The starting design is a 114-residue nanobody that sits against helices and loops of its target, a DUF2087 domain-containing protein from a Dehalococcoidia bacterium.

Target sequence: MTTQPNRPEEHIEDPVAALHQRARQLDRLLDDRGRVVRWPKRHKHRQLILDYLIEHIEPRQVMTEREVGALLDSLHTFRDVPLLRRCLVDEGMLERKRDGSAYWRPHRA

Starting binder sequence: DVQLQESGGGLVQAGGSLRLSCAASGSIFSLFFMGWWRQAPGKEREFVARILPEGRTYLADSVKGRFTISIDSAENTLALQMNRLKPEDTAVYYCFAYSSRLYWGQGTQVTVSS

All structures and binding outcomes here are computed predictions, with no experimental measurement behind them. Residues are numbered sequentially along each chain, not by an antibody scheme.

In CDR1, binder F32 lies against target V16, L19 and H20, and binder F33 covers target L26, D27 and L30. In CDR2, binder R50, L52 and Y58 converge on target D27, while binder P53 meets target H20. CDR3 places Y98 on target L26, and R101 and L102 beside target E55. The framework also takes part: binder W37 and F47 rest on the target loop from D32 to G34, and binder W104 lies on target H56 and hydrogen-bonds to the backbone of target E55. Each step modifies the best design so far, called the template.

Step 1 changes E to I at position 54 and S to E at position 100, and predicted binding is weaker. In the template, binder E54 only grazes target R24, and binder S100 has no steady partner. The variant has no reliable pose, and such sparse contacts explain little, although removing an acid near an arginine may cost some attraction.

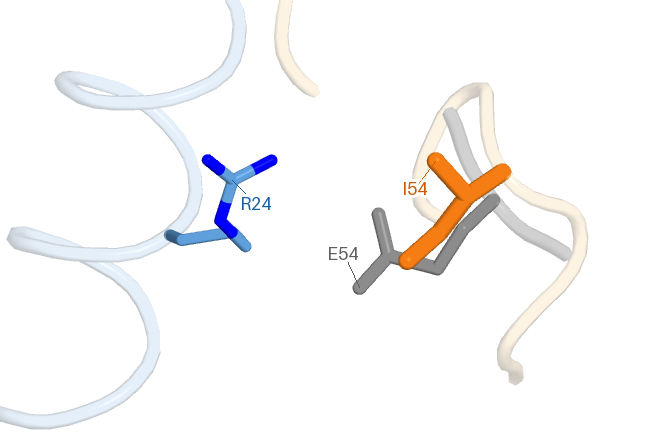
E to I at binder position 54 is overlaid on the template pose near target R24, with the old side chain gray, the new one orange and the target blue. Throughout, dashed lines are the polar contacts of just the one model drawn; the discussion ignores those that don't recur across predictions.

Step 2 pairs R to Y at position 50 with L to K at position 102, and predicted affinity falls. Binder R50 forms a salt bridge with target D27 and a hydrogen bond to the backbone of target D31, while binder L102 rests on target Y52 and E55. The variant cannot be placed with confidence. Tyrosine lacks the charge for the bridge and lysine puts a charge at a packing position, so either could be responsible.

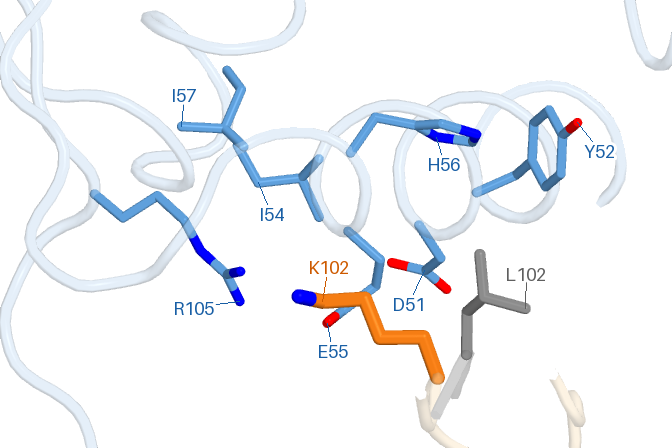
L to K at binder position 102 is overlaid on the template pose near target Y52, E55 and H56.

In step 3, E to S at position 54 and R to P at position 101 are predicted to destabilize the complex. No dependable pose emerges. Proline cannot keep the salt bridge from binder R101 to target E55 and may distort CDR3, while serine removes the negative charge near target R24.

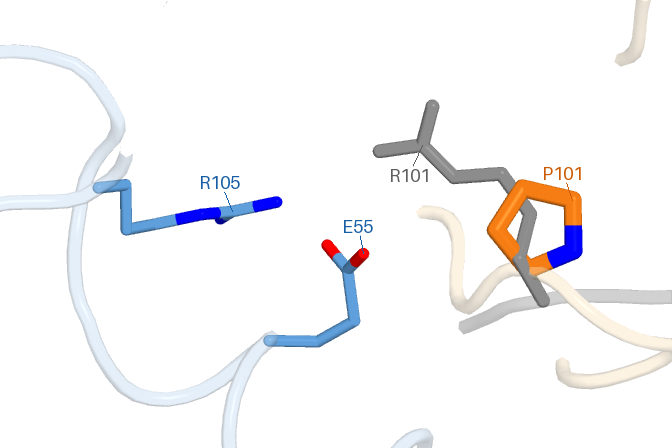
R to P at binder position 101 is shown in the template pose with target E55 and R105.

With S to Y at position 100 and L to K at position 102, the step 4 variant is less likely to bind, by the model. Its placement is uncertain. Losing the leucine against target Y52 and E55 is a possible cause shared with step 2, but the bulky tyrosine may also fit poorly.

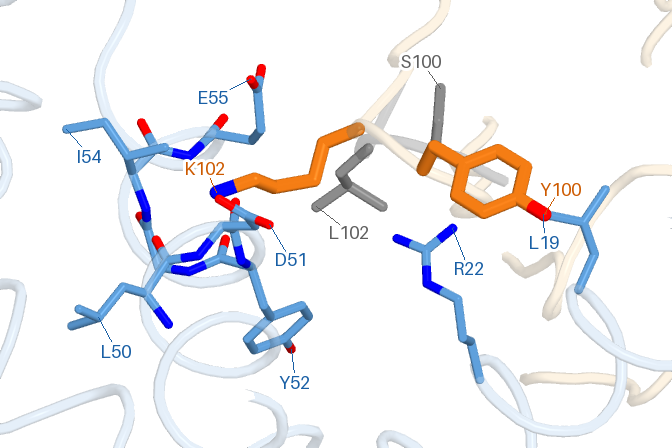
S to Y at binder position 100 and L to K at 102 are overlaid near target L19, R22, Y52 and E55.

Step 5 changes F to L at position 33 and R to M at position 50, giving weaker predicted binding. Both original side chains contact target D27, and the model finds no convincing arrangement for their replacements. Leucine offers less packing surface than phenylalanine and methionine cannot form a salt bridge, so both may contribute.

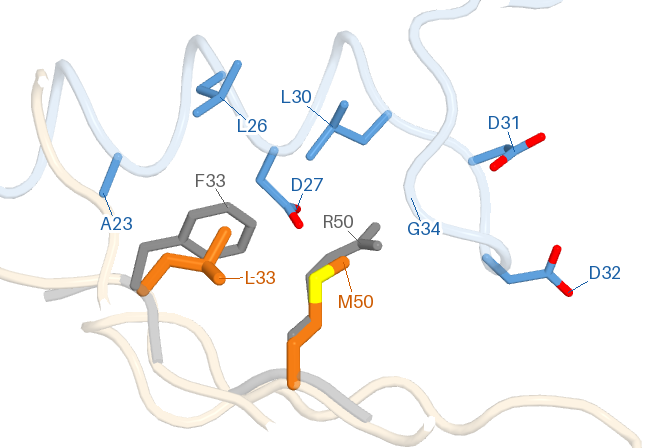
F to L at binder position 33 and R to M at 50 are overlaid near target L26, D27, L30 and D31.

Step 6 changes S to L at position 30 and Y to M at position 98, and predicted affinity rises. Binder L30 brushes target L19 as the serine does, and binder M98 keeps the contact with target L26. Binder R101 also comes near the like charge of target R108. These contacts do not explain the gain, though flexible methionine may fit more easily than tyrosine. Both changes enter the template.

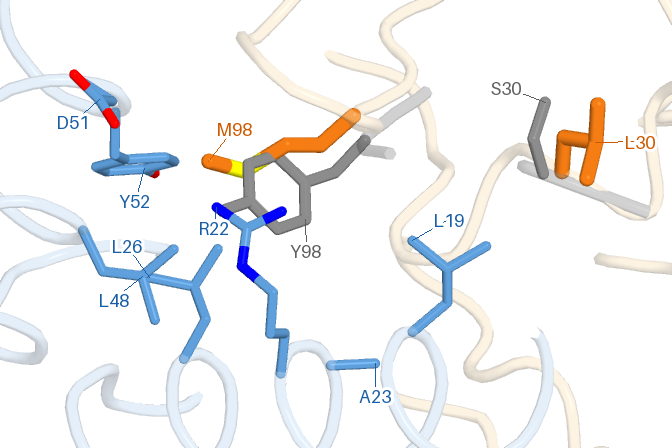
S to L at binder position 30 and Y to M at 98 appear with target L19, L26 and D51.

In step 7, P to V at position 53 and Y to G at position 58 are predicted to stabilize the complex, and both are carried forward. Valine keeps the proline's contact with target H20 but not with target A23, and glycine gives up the tyrosine's hydrogen bond and packing with target D27. Elsewhere, binder R50 gains a hydrogen bond to the backbone of target L30, binder K64 forms a salt bridge with target D32, and binder F29 leaves target V16. The new polar contacts may outweigh the losses.

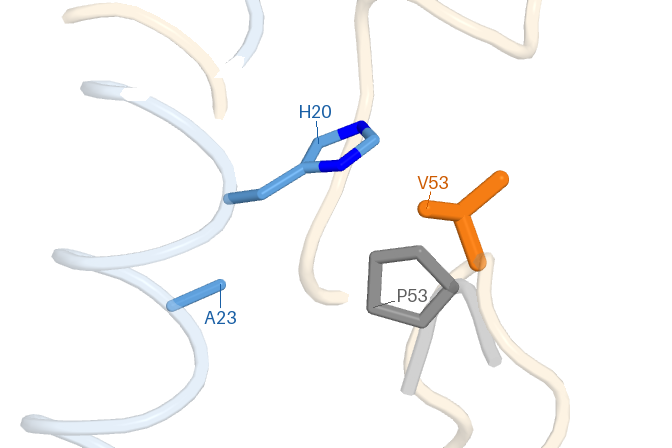
P to V at binder position 53 appears with target H20 and A23.

Step 8 changes only R to H at position 50, and predicted binding is far weaker. The arginine ties together the side chain of target D27 and the backbone of target L30 and D31, whereas the variant has no settled pose. Histidine, shorter and mostly neutral, probably lacks the reach and charge for this network.

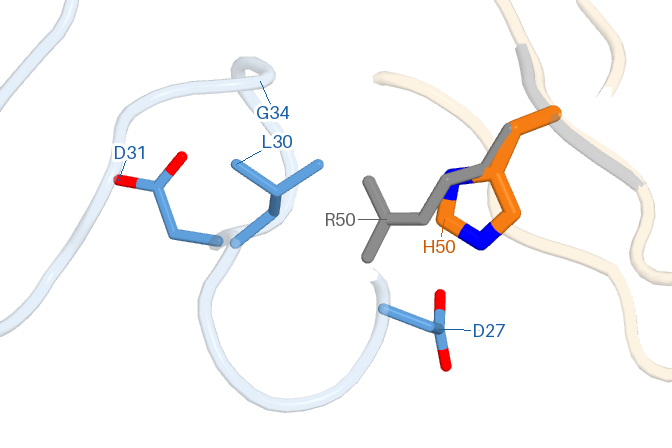
R to H at binder position 50 is shown in the template pose with target D27, L30 and D31.

Step 9 combines L to K at position 30 with E to K at position 54, and predicted affinity falls sharply. In this template, binder L30 skims target V16 and binder E54 forms a salt bridge with target R24. The new contacts cannot be read reliably, but reversing the charge at position 54 plausibly turns attraction into repulsion. The other lysine may add to the loss.

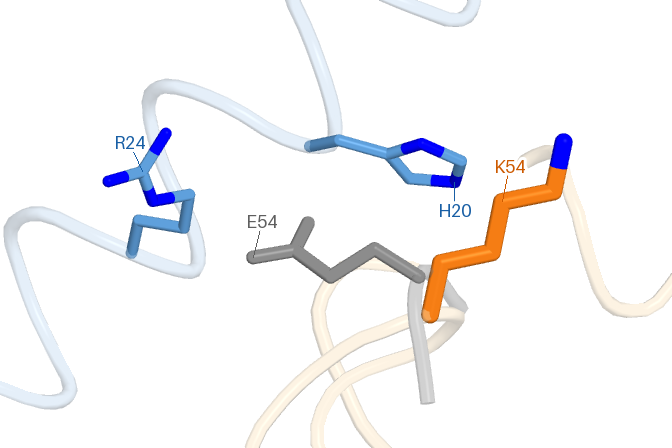
E to K at binder position 54 appears with target H20 and R24.

After L to H at position 52 and S to T at position 99 in step 10, the design is much less likely to bind, by the model. Binder L52 lies against target R24 and D27, while binder S99 only brushes target L19 and R22. With no trustworthy pose for the variant, a polar ring replacing the packed leucine is the likelier cause, though it is not isolated.

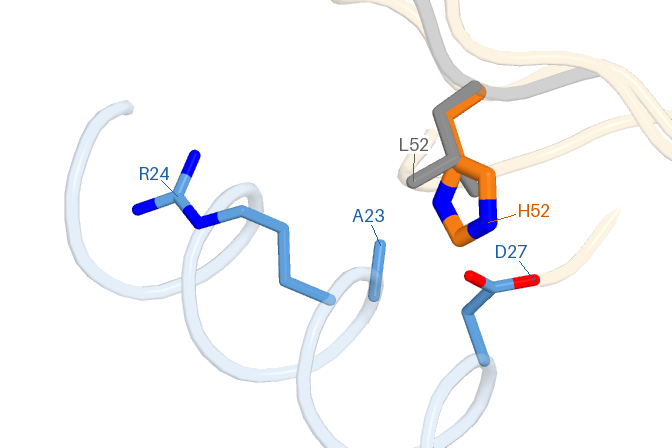
L to H at binder position 52 is overlaid on the template pose near target A23, R24 and D27.

Step 11 changes F to L at position 29 and V to P at position 53, and predicted binding is stronger. The restored proline again meets target H20 and A23, and binder L52 now reaches that alanine too. Binder L29 lacks the phenylalanine's faint contact with target H20, and binder L102 loses target Y52. Closer CDR2 packing on the helix may account for the gain, and the pair joins the template.

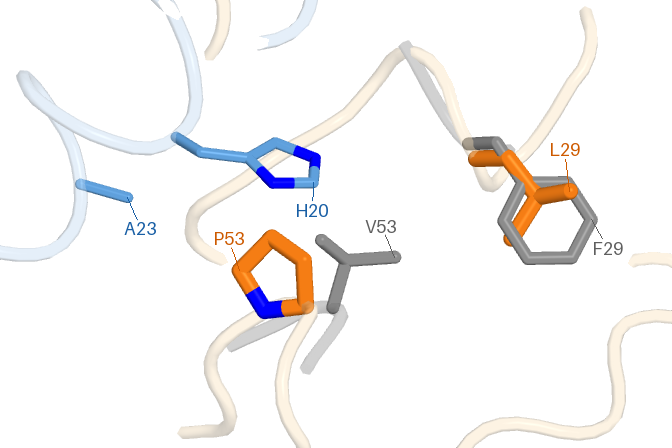
V to P at binder position 53 and F to L at 29 appear with target H20 and A23.

Step 12 introduces F to H at position 32 and R to Y at position 101, and predicted affinity falls. Binder H32 stays on target L19 but trades target A23 for H20. Binder Y101 hardly reaches target E55, with which the arginine forms a salt bridge. A new bridge from binder R56 to target D27 apparently does not make up for the lost one, the more polar ring at position 32, or both.

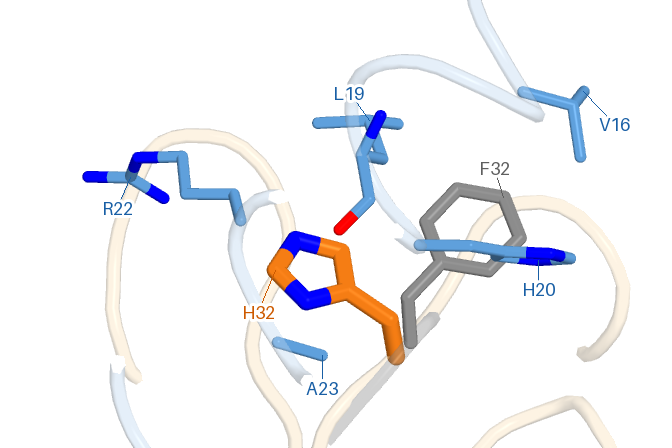
F to H at binder position 32 appears with target L19, H20 and A23.

In step 13, F to M at position 32 and F to K at position 33 are predicted to destabilize the complex severely. Together the phenylalanines cover target L19, A23, L26, D27 and L30, and without them the binder finds no clear position. This largely hydrophobic surface probably suits aromatic rings better than flexible chains, especially a charged one.

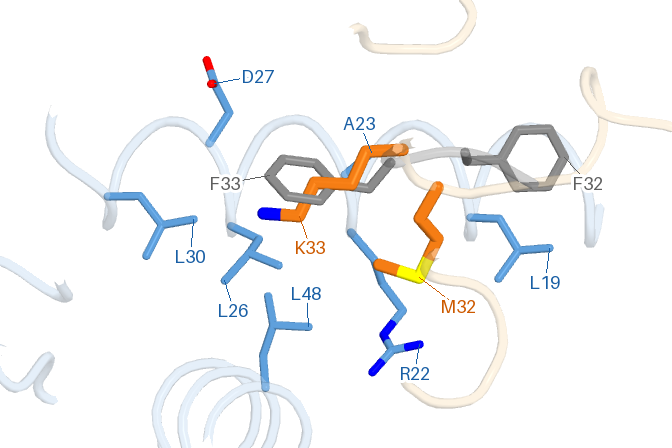
F to M at binder position 32 and F to K at 33 are overlaid near target L19, A23, L26 and L30.

Step 14 changes F to R at position 33 alone, and predicted binding is much weaker. Binder R33 forms a salt bridge with target D27, but the ring's packing on target A23, L26, D27 and L30 disappears. Binder R50 also loses its backbone hydrogen bonds, and binder L52 loses target A23. The phenylalanine thus appears to support neighboring contacts as well as its own.

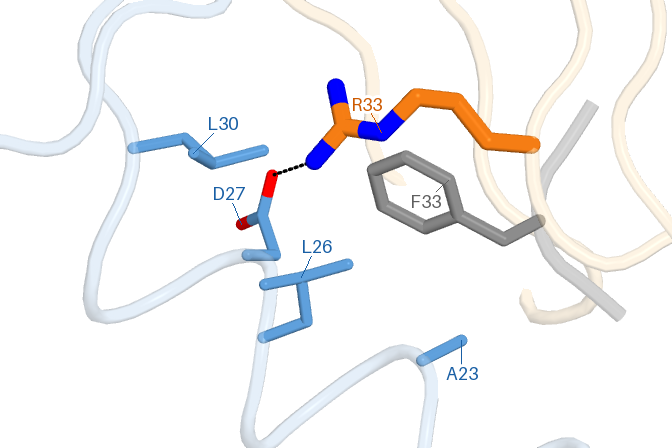
F to R at binder position 33 appears with target A23, L26, D27 and L30.

Step 15, E to D at position 54, makes the design more likely to bind, by the model, and it becomes the template. The glutamate lies against target R24, whereas the shorter aspartate only grazes target H20 and R24. Binder R56 also moves near the like charge of target R24. The contacts do not account for the improvement; perhaps aspartate keeps a useful charge with less crowding.

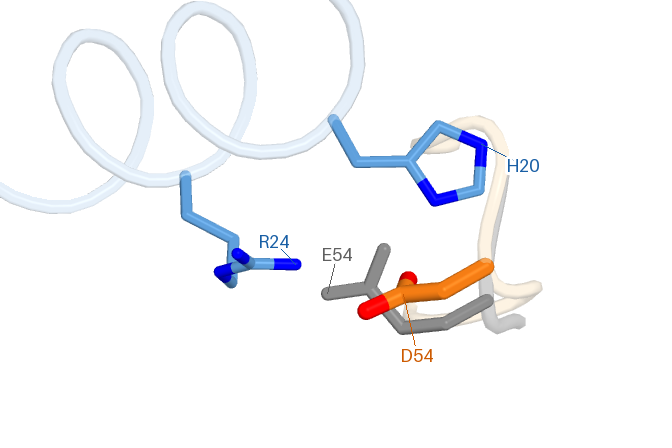
E to D at binder position 54 appears with target H20 and R24.

Step 16 changes D to K at position 54 and L to N at position 102, and predicted affinity falls steeply. The pose is unresolved, but lysine would again put a positive charge near target R24, and polar asparagine may not reproduce the leucine's packing against target E55. The two effects cannot be separated.

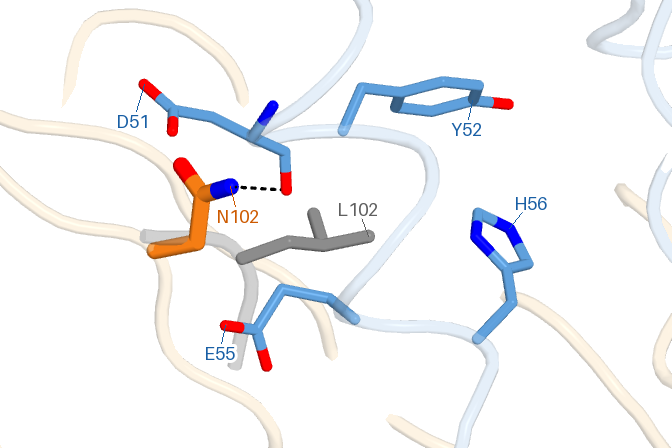
L to N at binder position 102 appears with target D51, Y52, E55 and H56.

Step 17 pairs L to F at position 29 with L to Q at position 102, and predicted binding is far weaker. Binder L29 is in marginal contact with target L19 and binder L102 rests on target E55, while the variant cannot be positioned reliably. Earlier templates accommodate F29, and every variant replacing L102 fares worse, so glutamine is the more probable cause.

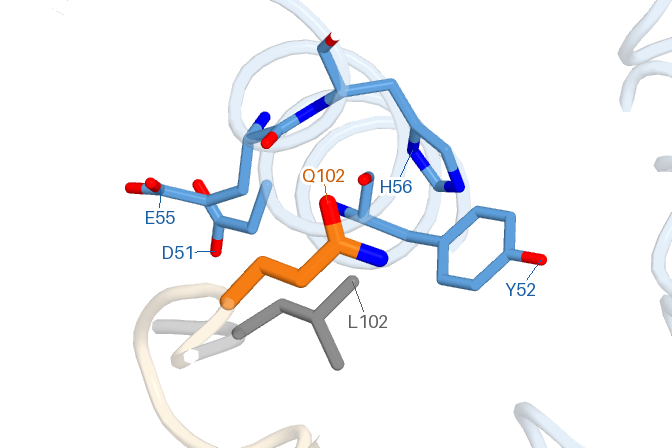
L to Q at binder position 102 is shown in the template pose with target Y52, E55 and H56.

The best design overall is the template from step 15, with far stronger predicted binding than the starting design and a confidently modelled interface. It carries F to L at position 29, S to L at position 30, E to D at position 54, Y to G at position 58 and Y to M at position 98. In this complex, binder M98 lies against target D51, and the backbone of binder S99 hydrogen-bonds to target R22.

Final binder sequence: DVQLQESGGGLVQAGGSLRLSCAASGSILLLFFMGWWRQAPGKEREFVARILPDGRTGLADSVKGRFTISIDSAENTLALQMNRLKPEDTAVYYCFAMSSRLYWGQGTQVTVSS

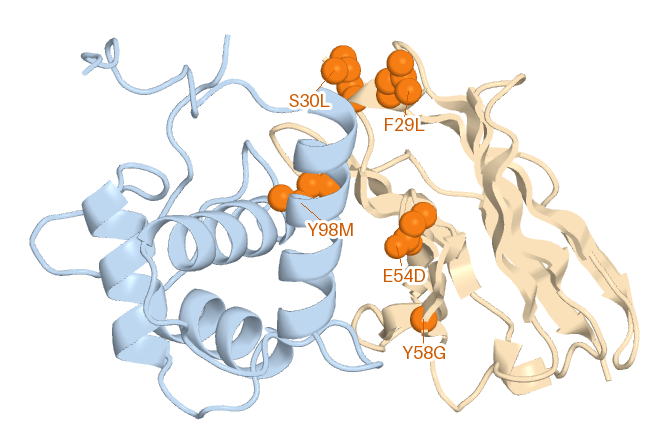
The whole final complex is shown with the target pale blue, the binder pale orange and the side chains that differ from the start as orange spheres.

For this target, the predictions favor hydrophobic cover over its helical surface around L19, A23 and L26, next to a long, positively charged side chain that reaches its D27 and the adjoining loop backbone. Binder F33 and R50 fill these roles and have the clearest support, from single changes. A single change also favors aspartate over glutamate at binder position 54, near target R24. Paired changes suggest, less firmly, keeping binder F32, L52 and P53 on the helix, with R101 and L102 against target E55. Binder W37, F47 and W104 provide aromatic framework contacts in both the starting and final complexes, but are never varied.

The predictions disfavor a positive charge at binder position 33, even one that gains a salt bridge, and shorter or neutral substitutes for binder R50. They also appear to disfavor lysine at binder position 54 and polar or charged side chains at position 102. Binder positions 29, 30, 58 and 98 leave more room for change, and the favored design holds leucine, leucine, glycine and methionine there.